# Side-chain changes in a minibinder against a bacterial CBS domain-containing protein

The target was a bacterial CBS domain-containing protein.

Target sequence: MNSDNTLVYNYMRLSPVFIYEDDTLFNAVKAMEKFSIDSISIIKKDFSIIGNIDQTRINKILKTKFQDNIDLVKDAKIKDTITKSNFPVVLYPKMKISSAYSAMKCLKIKCLPVVSAPWEKKIVGFLWLDDISPIVEKRYLKIPV

Starting minibinder sequence: MQEEVERLMKEGKFDEALNVLKREIKKLERDIKNGTGEFPPEEARKLIRALKASSLQIKEYKNQ

Co-folded model of the target and the binder:
Amino acid sequence: MNSDNTLVYNYMRLSPVFIYEDDTLFNAVKAMEKFSIDSISIIKKDFSIIGNIDQTRINKILKTKFQDNIDLVKDAKIKDTITKSNFPVVLYPKMKISSAYSAMKCLKIKCLPVVSAPWEKKIVGFLWLDDISPIVEKRYLKIPV
Amino acid sequence: MQEEVERLMKEGKFDEALNVLKREIKKLERDIKNGTGEFPPEEARKLIRALKASSLQIKEYKNQ
Repeated sequence: MNSDNTLVYNYMRLSPVFIYEDDTLFNAVKAMEKFSIDSISIIKKDFSIIGNIDQTRINKILKTKFQDNIDLVKDAKIKDTITKSNFPVVLYPKMKISSAYSAMKCLKIKCLPVVSAPWEKKIVGFLWLDDISPIVEKRYLKIPV
Repeated sequence: MQEEVERLMKEGKFDEALNVLKREIKKLERDIKNGTGEFPPEEARKLIRALKASSLQIKEYKNQ
């Protein structure tokens, strides 16, 4: 494949979109509302990515552990809700935006962290699906389904 | 599994990392079909999507 200027690096933003694992489920909901997303990256204080949390997961925790009482989640920490089913998906700068688009659509995630290499967990930026969708859909995806 | 994949990637053993992901995906798919997994099916399907996305990313990185 010939290289071109359609890499994640060319479209990633520096503005952070994450929540710390030590933060609360309540603040995760507020962050997702602020950014208009339903899944947000969880990081450690050293900026390493450990996974995502989504609104569906939080709603399930509220129902099963907190009797649908949102006030009790003000003290519930995100790190205490992480399970083996939480696998971090990251992007890297030299990844093609068509590949990032496919991953984001498959995962149904609107914003993913960008790390310097696939085995690295430290974040260098964030990629928004909306920043690449017009380009990928017009340029690369001319399929019926 | 995540730590093993990251170690293999750091060592440049990309095909071995891909095989780890492939085996886990197959295990999860079988568990969903048989009703025998440790996760609810919805959580298992989310994990499968994440593993497939990571496999694609590793394949692309290998060829950069």

All structures and changes in binding described here were predicted computationally, and none was measured in the laboratory.

## 1. M9S

The starting design served as the first template, the best design so far against which a mutant was compared. M9S replaced a methionine in binder helix 1 that lay against target P118 and W119. The mutant was predicted to bind about as well as the template, and the change was not kept. Serine still touched W119 but lost P118, while binder F14 and Y61 picked up contacts with target W119 and A117, respectively, perhaps in compensation.

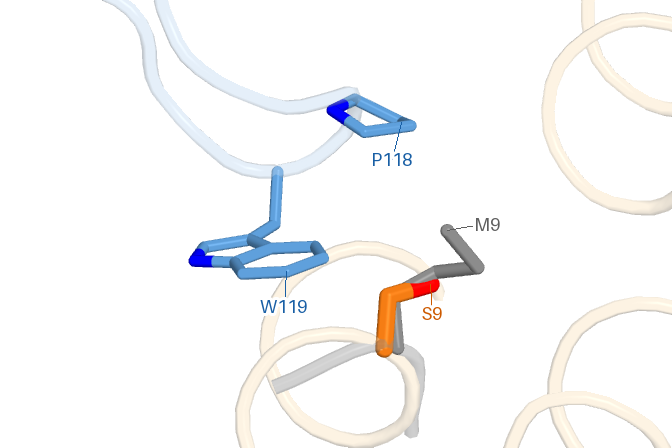
M9S beside target P118 and W119, with the old side chain in gray, the new one in orange and target residues in blue. In every panel, a dashed line is a polar contact in that particular model; the text counts only contacts that most of the models share.

## 2. E6D and R49L

E6D shortened a helix 1 glutamate that formed a salt bridge with target K121, and R49L replaced a helix 3 arginine resting on target C106. Predicted affinity stayed near that of the template, which was retained. Aspartate preserved the salt bridge and touched target W119, and leucine still met C106, suggesting that both could fill the earlier roles.

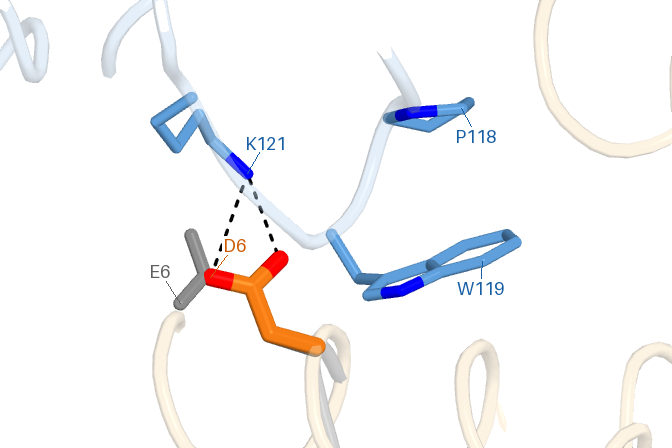
E6D with target P118, W119 and K121.

## 3. Q64F

Q64F placed an aromatic ring at the binder's C terminus, where glutamine had only grazed target Y92 and K94. With this change, predicted binding went down, and the mutant was set aside. Phenylalanine made fuller contact with both residues, so the contacts did not explain the loss.

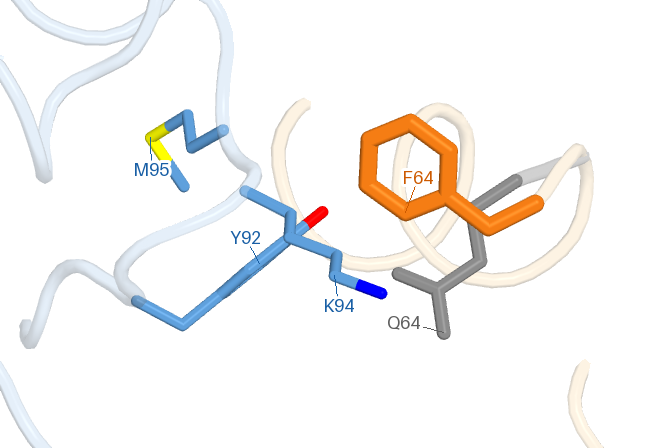
Q64F with target Y92, K94 and M95.

## 4. Y61A

Y61A truncated a helix 3 tyrosine that sat against target Y92, P118 and W119 and hydrogen-bonded to Y92 through its backbone. The mutant was modelled as a looser binder than the template. Alanine retained the backbone bond and the P118 contact, but not the packing with Y92 and W119. Binder A50 also lost contact with target F87, and binder E60 its packing with target K96. The ring probably supplied nonpolar surface that a methyl group could not replace.

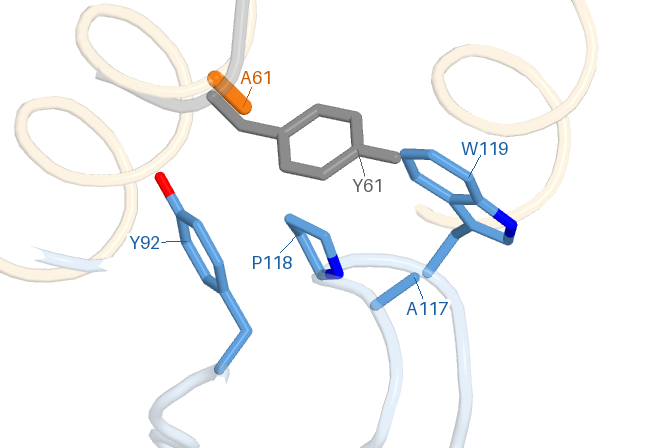
Y61A with target Y92, A117, P118 and W119.

## 5. E43W

E43W put tryptophan in place of a helix 3 glutamate that formed a salt bridge with target K60. The binder's predicted hold on the target was far weaker. No reliable bound arrangement emerged, so new contacts could not be assigned. Exchanging a negative charge for a bulky ring plausibly suited this basic part of the target poorly.

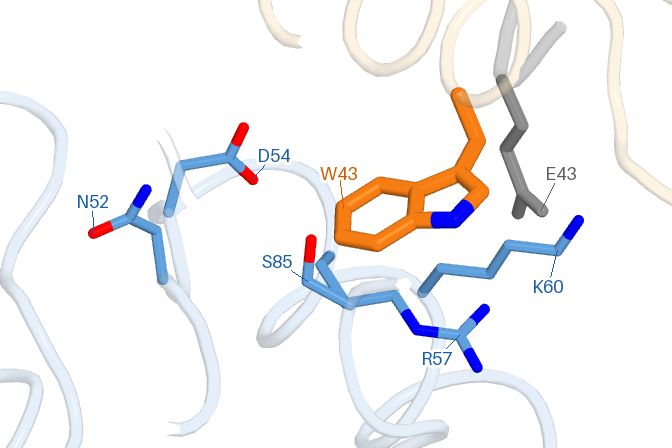
E43W with target N52, D54, R57, K60 and S85.

## 6. K10R and Y61L

K10R altered a helix 1 lysine touching target W119, and Y61L replaced the tyrosine lying against target Y92, P118 and W119. The double mutant was predicted to bind less well than the template. Arginine maintained the W119 contact, but leucine reached only Y92. The backbone hydrogen bonds from binder positions 57 and 61 to Y92 disappeared, as did the contact of binder S54 with target F87. Loss of the ring was the likelier cause, given Y61A, although the two changes were not separated.

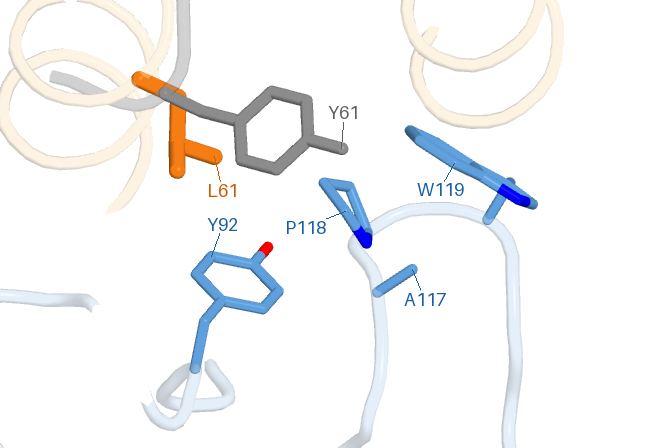
Y61L with target Y92, A117, P118 and W119.

## 7. A53W

A53W enlarged a helix 3 alanine that lay just within reach of target V89, A103 and L107. The mutant was predicted to lose much of its affinity, and it could not be placed on the target with confidence. The indole may have been too large for the space between the helix and these nonpolar residues.

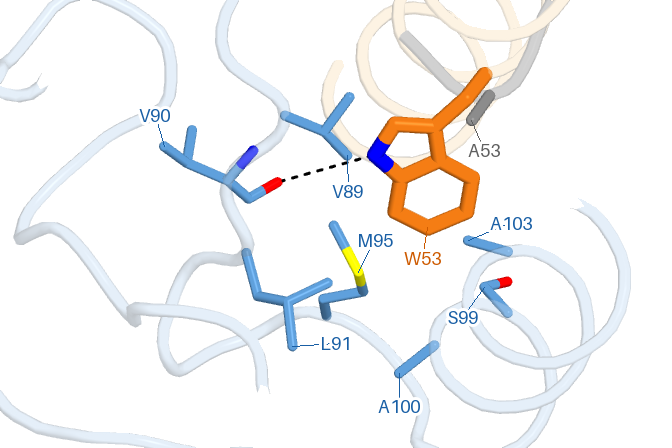
A53W with target V89, V90, L91, M95, S99, A100 and A103.

## 8. E60L

E60L replaced a helix 3 glutamate that rested against target M95 and K96 and formed hydrogen bonds with the K96 backbone and target S99. When this change was made, computed binding fell sharply, and no dependable pose remained. Leucine has no side-chain hydrogen-bond acceptor, so the loss of these polar interactions was a likely cause.

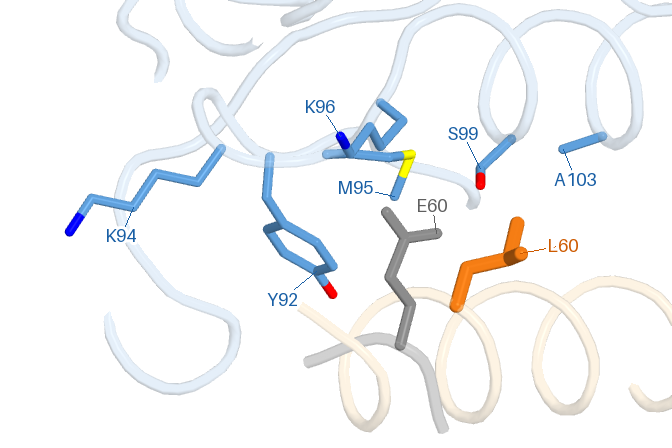
E60L with target Y92, K94, M95, K96, S99 and A103.

## 9. A53V

A53V, still made on the starting design, introduced a branched side chain where alanine had skimmed target V89, A103 and L107. The mutant was modelled as a tighter binder and became the new template.

Valine settled against target A103, C106 and L107. Binder L21 gained contact with target F87 as binder A50 lost it, and binder E60 lost its packing with target M95 and K96. Valine appeared to fill a small hydrophobic space that alanine left partly empty and tryptophan could not fit.

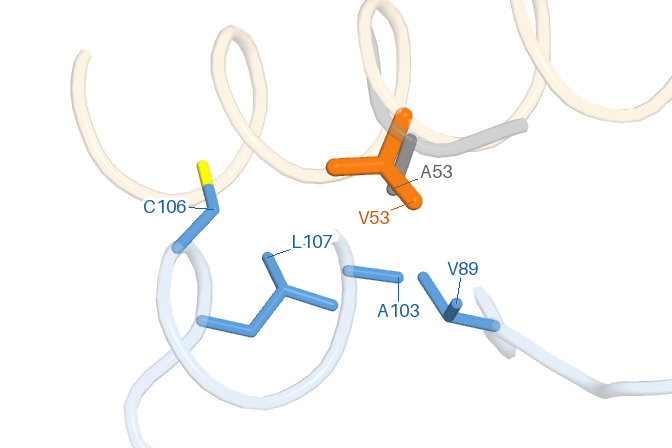
A53V with target V89, A103, C106 and L107.

## 10. Q2L

On the template carrying A53V, Q2L replaced a helix 1 glutamine in contact with target F87 and P88. The binder's predicted hold was essentially unchanged, and glutamine was retained. Leucine met the same residues, while F87 regained binder A50 and lost binder L21. Greater hydrophobicity here seemed to offer little.

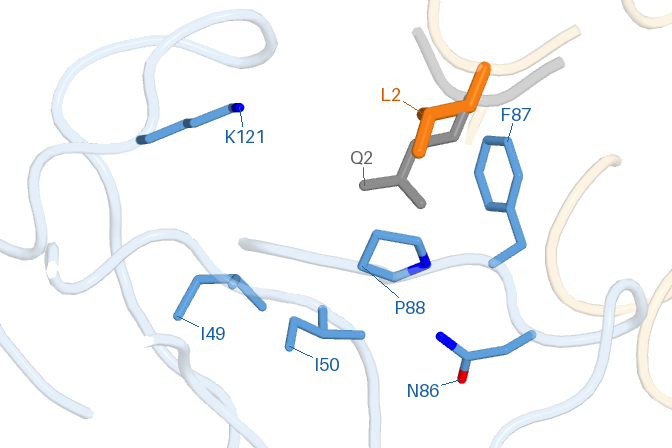
Q2L with target I49, I50, N86, F87, P88 and K121.

## 11. L51P

L51P substituted proline for a helix 3 leucine that leaned on target F87. This mutant was predicted to bind far worse than the template. Proline made no stable target contact, binder F39 lost target K84 and S85, and the salt bridge between binder K46 and target D54 broke. Binder V53 reached target V89, but binder R49 came near the like charge of target K108. Proline lacks the amide hydrogen used in helical bonding and probably distorted helix 3.

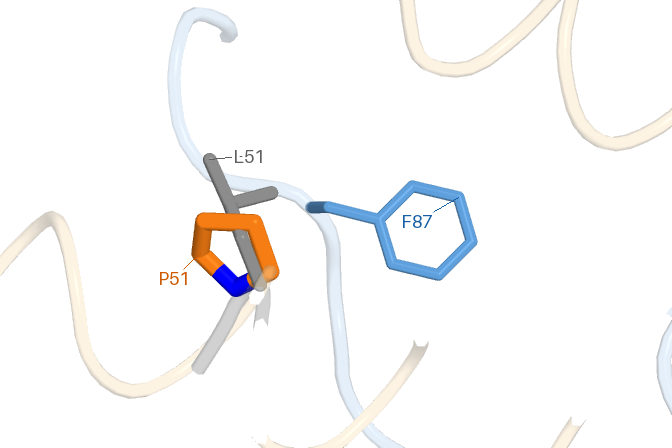
L51P with target F87.

## 12. Y61A

Y61A was made again, now alongside A53V, removing the ring that contacted target Y92, P118 and W119. The predicted loss of affinity was large. Alanine only brushed Y92 and P118, its backbone hydrogen bond to Y92 was absent, and binder L21 lost target F87. The valine at position 53 apparently could not make up for the missing aromatic contact further along the helix.

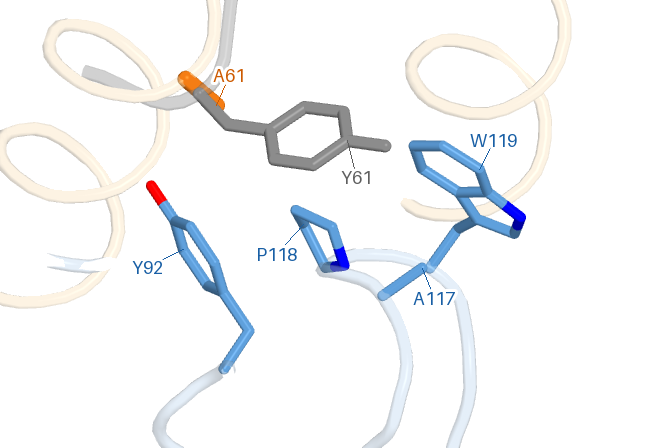
Y61A with target Y92, A117, P118 and W119.

## 13. V53M

V53M lengthened the binder side chain seated against target A103, C106 and L107. With methionine in place, predicted binding decreased, so valine was kept. Methionine touched the same residues, but a salt bridge between binder E43 and target R57 was lost. Together with the alanine and tryptophan results, this suggested a site of limited depth, where a long side chain could displace the helix.

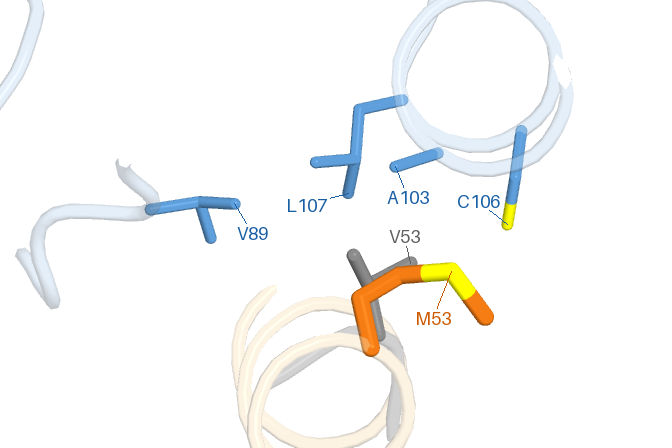
V53M with target V89, A103, C106 and L107.

## 14. L21I

L21I exchanged a helix 2 leucine touching target F87 for its isomer. In predicted binding the mutant was about level with the template, and it was not adopted. Isoleucine had no persistent target contact, while binder F14 gained one with target W119. The contact from binder position 21 therefore seemed dispensable.

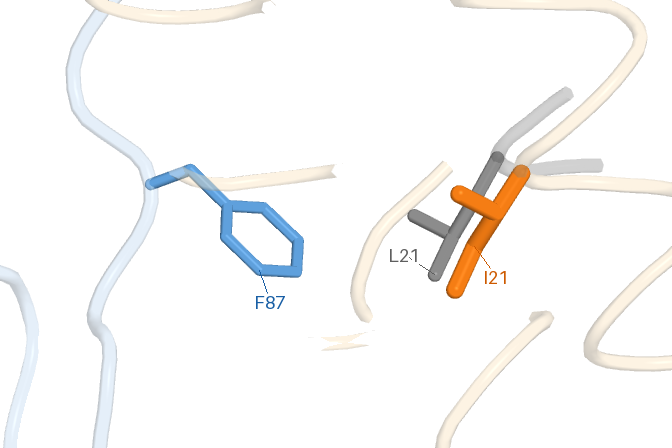
L21I with target F87.

## 15. E43L and L51I

E43L removed the glutamate that, in this template, paired with target R57, and L51I altered the leucine against target F87. The binder's modelled hold was much weaker. Binder L43 touched target S85 in place of the salt bridge, and binder I51 still met F87, although binder Q2 no longer did. Loss of the charge would agree with the E43W result, but β-branched isoleucine might also have disturbed the helix, and neither change was tested alone.

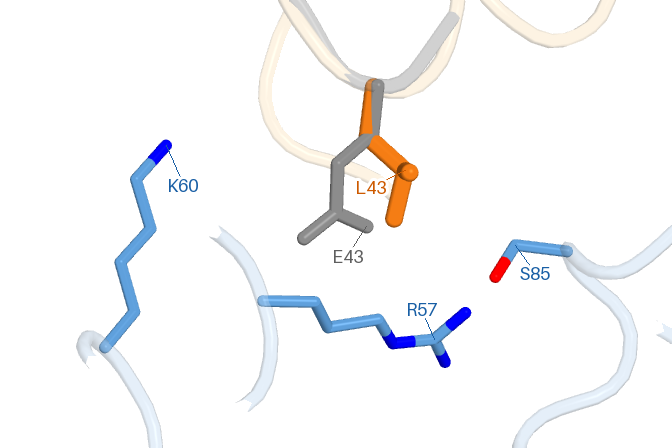
E43L with target R57, K60 and S85.

## 16. Q57N

Q57N shortened a helix 3 glutamine that hydrogen-bonded to the backbone of target V90, touched target M95 and bonded through its own backbone to target Y92. The mutant was predicted to bind better and became the template, now carrying A53V and Q57N.

Asparagine kept the V90 bond and the M95 contact, but the bond to Y92 was lost, as was the contact of binder S54 with target F87. The contacts did not account for the gain, although a shorter amide might make the same hydrogen bond at a lower cost in flexibility.

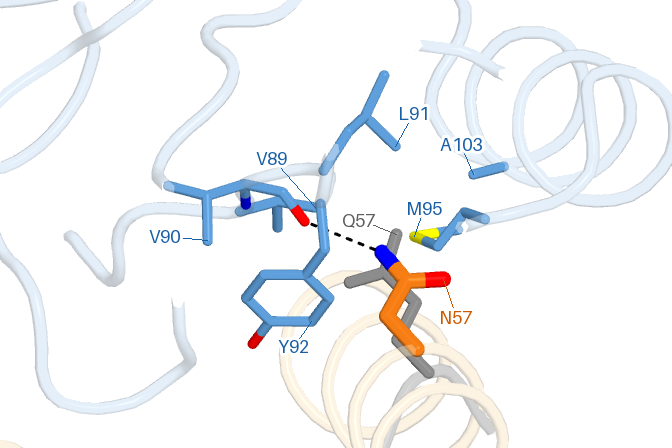
Q57N with target V89, V90, L91, Y92, M95 and A103.

## 17. K46A

K46A removed a helix 3 lysine that formed a salt bridge with target D54. The mutant was predicted to retain roughly the affinity of the template, which stayed in place. Alanine made no lasting target contact, and binder E43 gained a hydrogen bond to target S85. Either the salt bridge contributed little, as is common near solvent, or the new bond may have offset its loss.

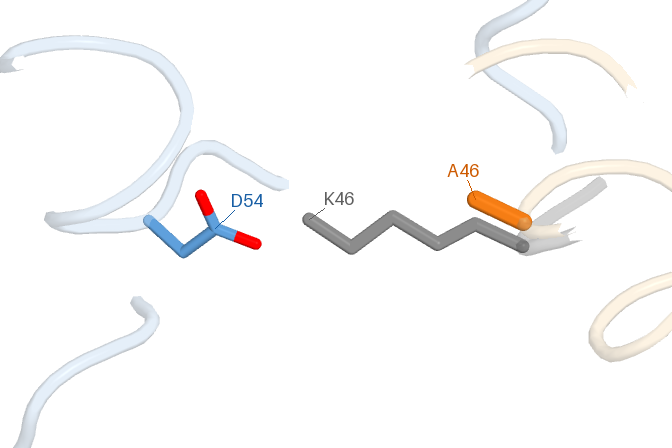
K46A with target D54.

## 18. M9S and A50K

M9S replaced the methionine against target P118 and W119, while A50K extended a helix 3 alanine in marginal contact with target F87, V89 and L107. The double mutant was modelled as tighter than the template, and both changes were kept.

Serine made only glancing contact with P118 and W119. Lysine lay along F87 and V89 and formed hydrogen bonds with target N52 and the backbone of target S85 and F87. Target K84 gained a salt bridge with binder E24 and a contact with binder L47, and binder S54 returned to F87. A lysine, with its nonpolar stem and hydrogen-bonding tip, plausibly suited this mixed surface. Because M9S alone had been neutral on the starting design, A50K was the likelier source of the gain, although it was never tested by itself.

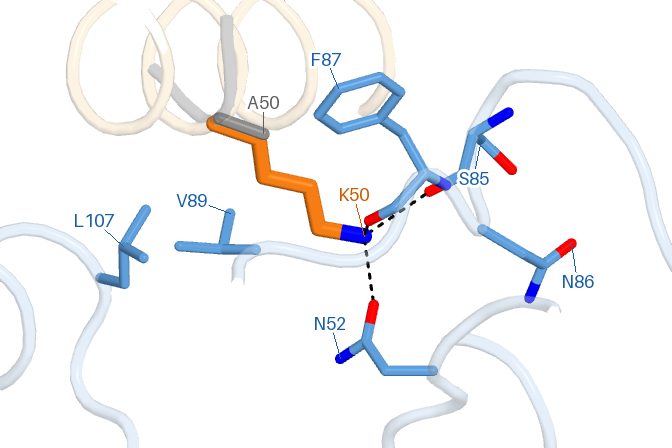
A50K with target N52, S85, N86, F87, V89 and L107.

## The final design and the preferences of the target

The best design carried M9S, A50K, A53V and Q57N. It was predicted to bind far better than the starting design, and its interface was modelled with confidence.

Final sequence: MQEEVERLSKEGKFDEALNVLKREIKKLERDIKNGTGEFPPEEARKLIRKLKVSSLNIKEYKNQ

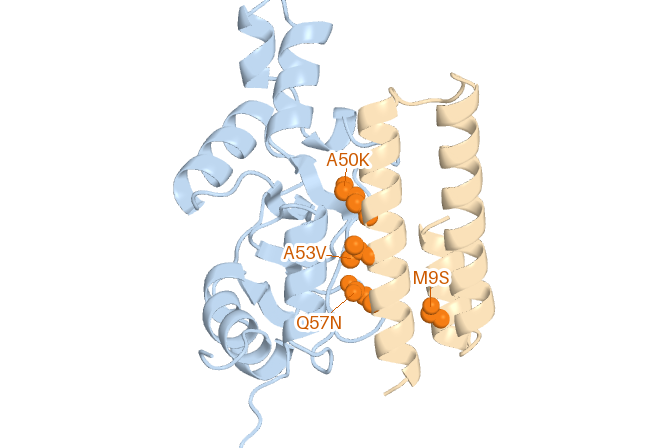
The final complex, with the target in pale blue, the binder in pale orange and the side chains that differ from the start as orange spheres.

The predictions favored an interface carried mainly by binder helix 3. At its center they preferred lysine at position 50, reaching target N52 and the loop backbone at S85 and F87; a compact hydrophobic residue, valine, at 53, against target A103, C106 and L107; and the short amide of asparagine at 57, bonded to the backbone of target V90. On either side they favored glutamate at binder position 43, facing target R57 and K60; glutamate at 60, bonded to target S99 and the K96 backbone; and tyrosine at 61, against target Y92, P118 and W119. Binder L47 and L51 supplied nonpolar contact with target F87.

The changes tried at binder positions 2, 6, 9, 21, 46 and 49 made little predicted difference. The predictions disfavored mutants that replaced the glutamate at 43 or 60 with a hydrophobic residue, removed the ring at 61, placed a long or bulky side chain at 53, added phenylalanine at 64, or put proline into helix 3 at 51.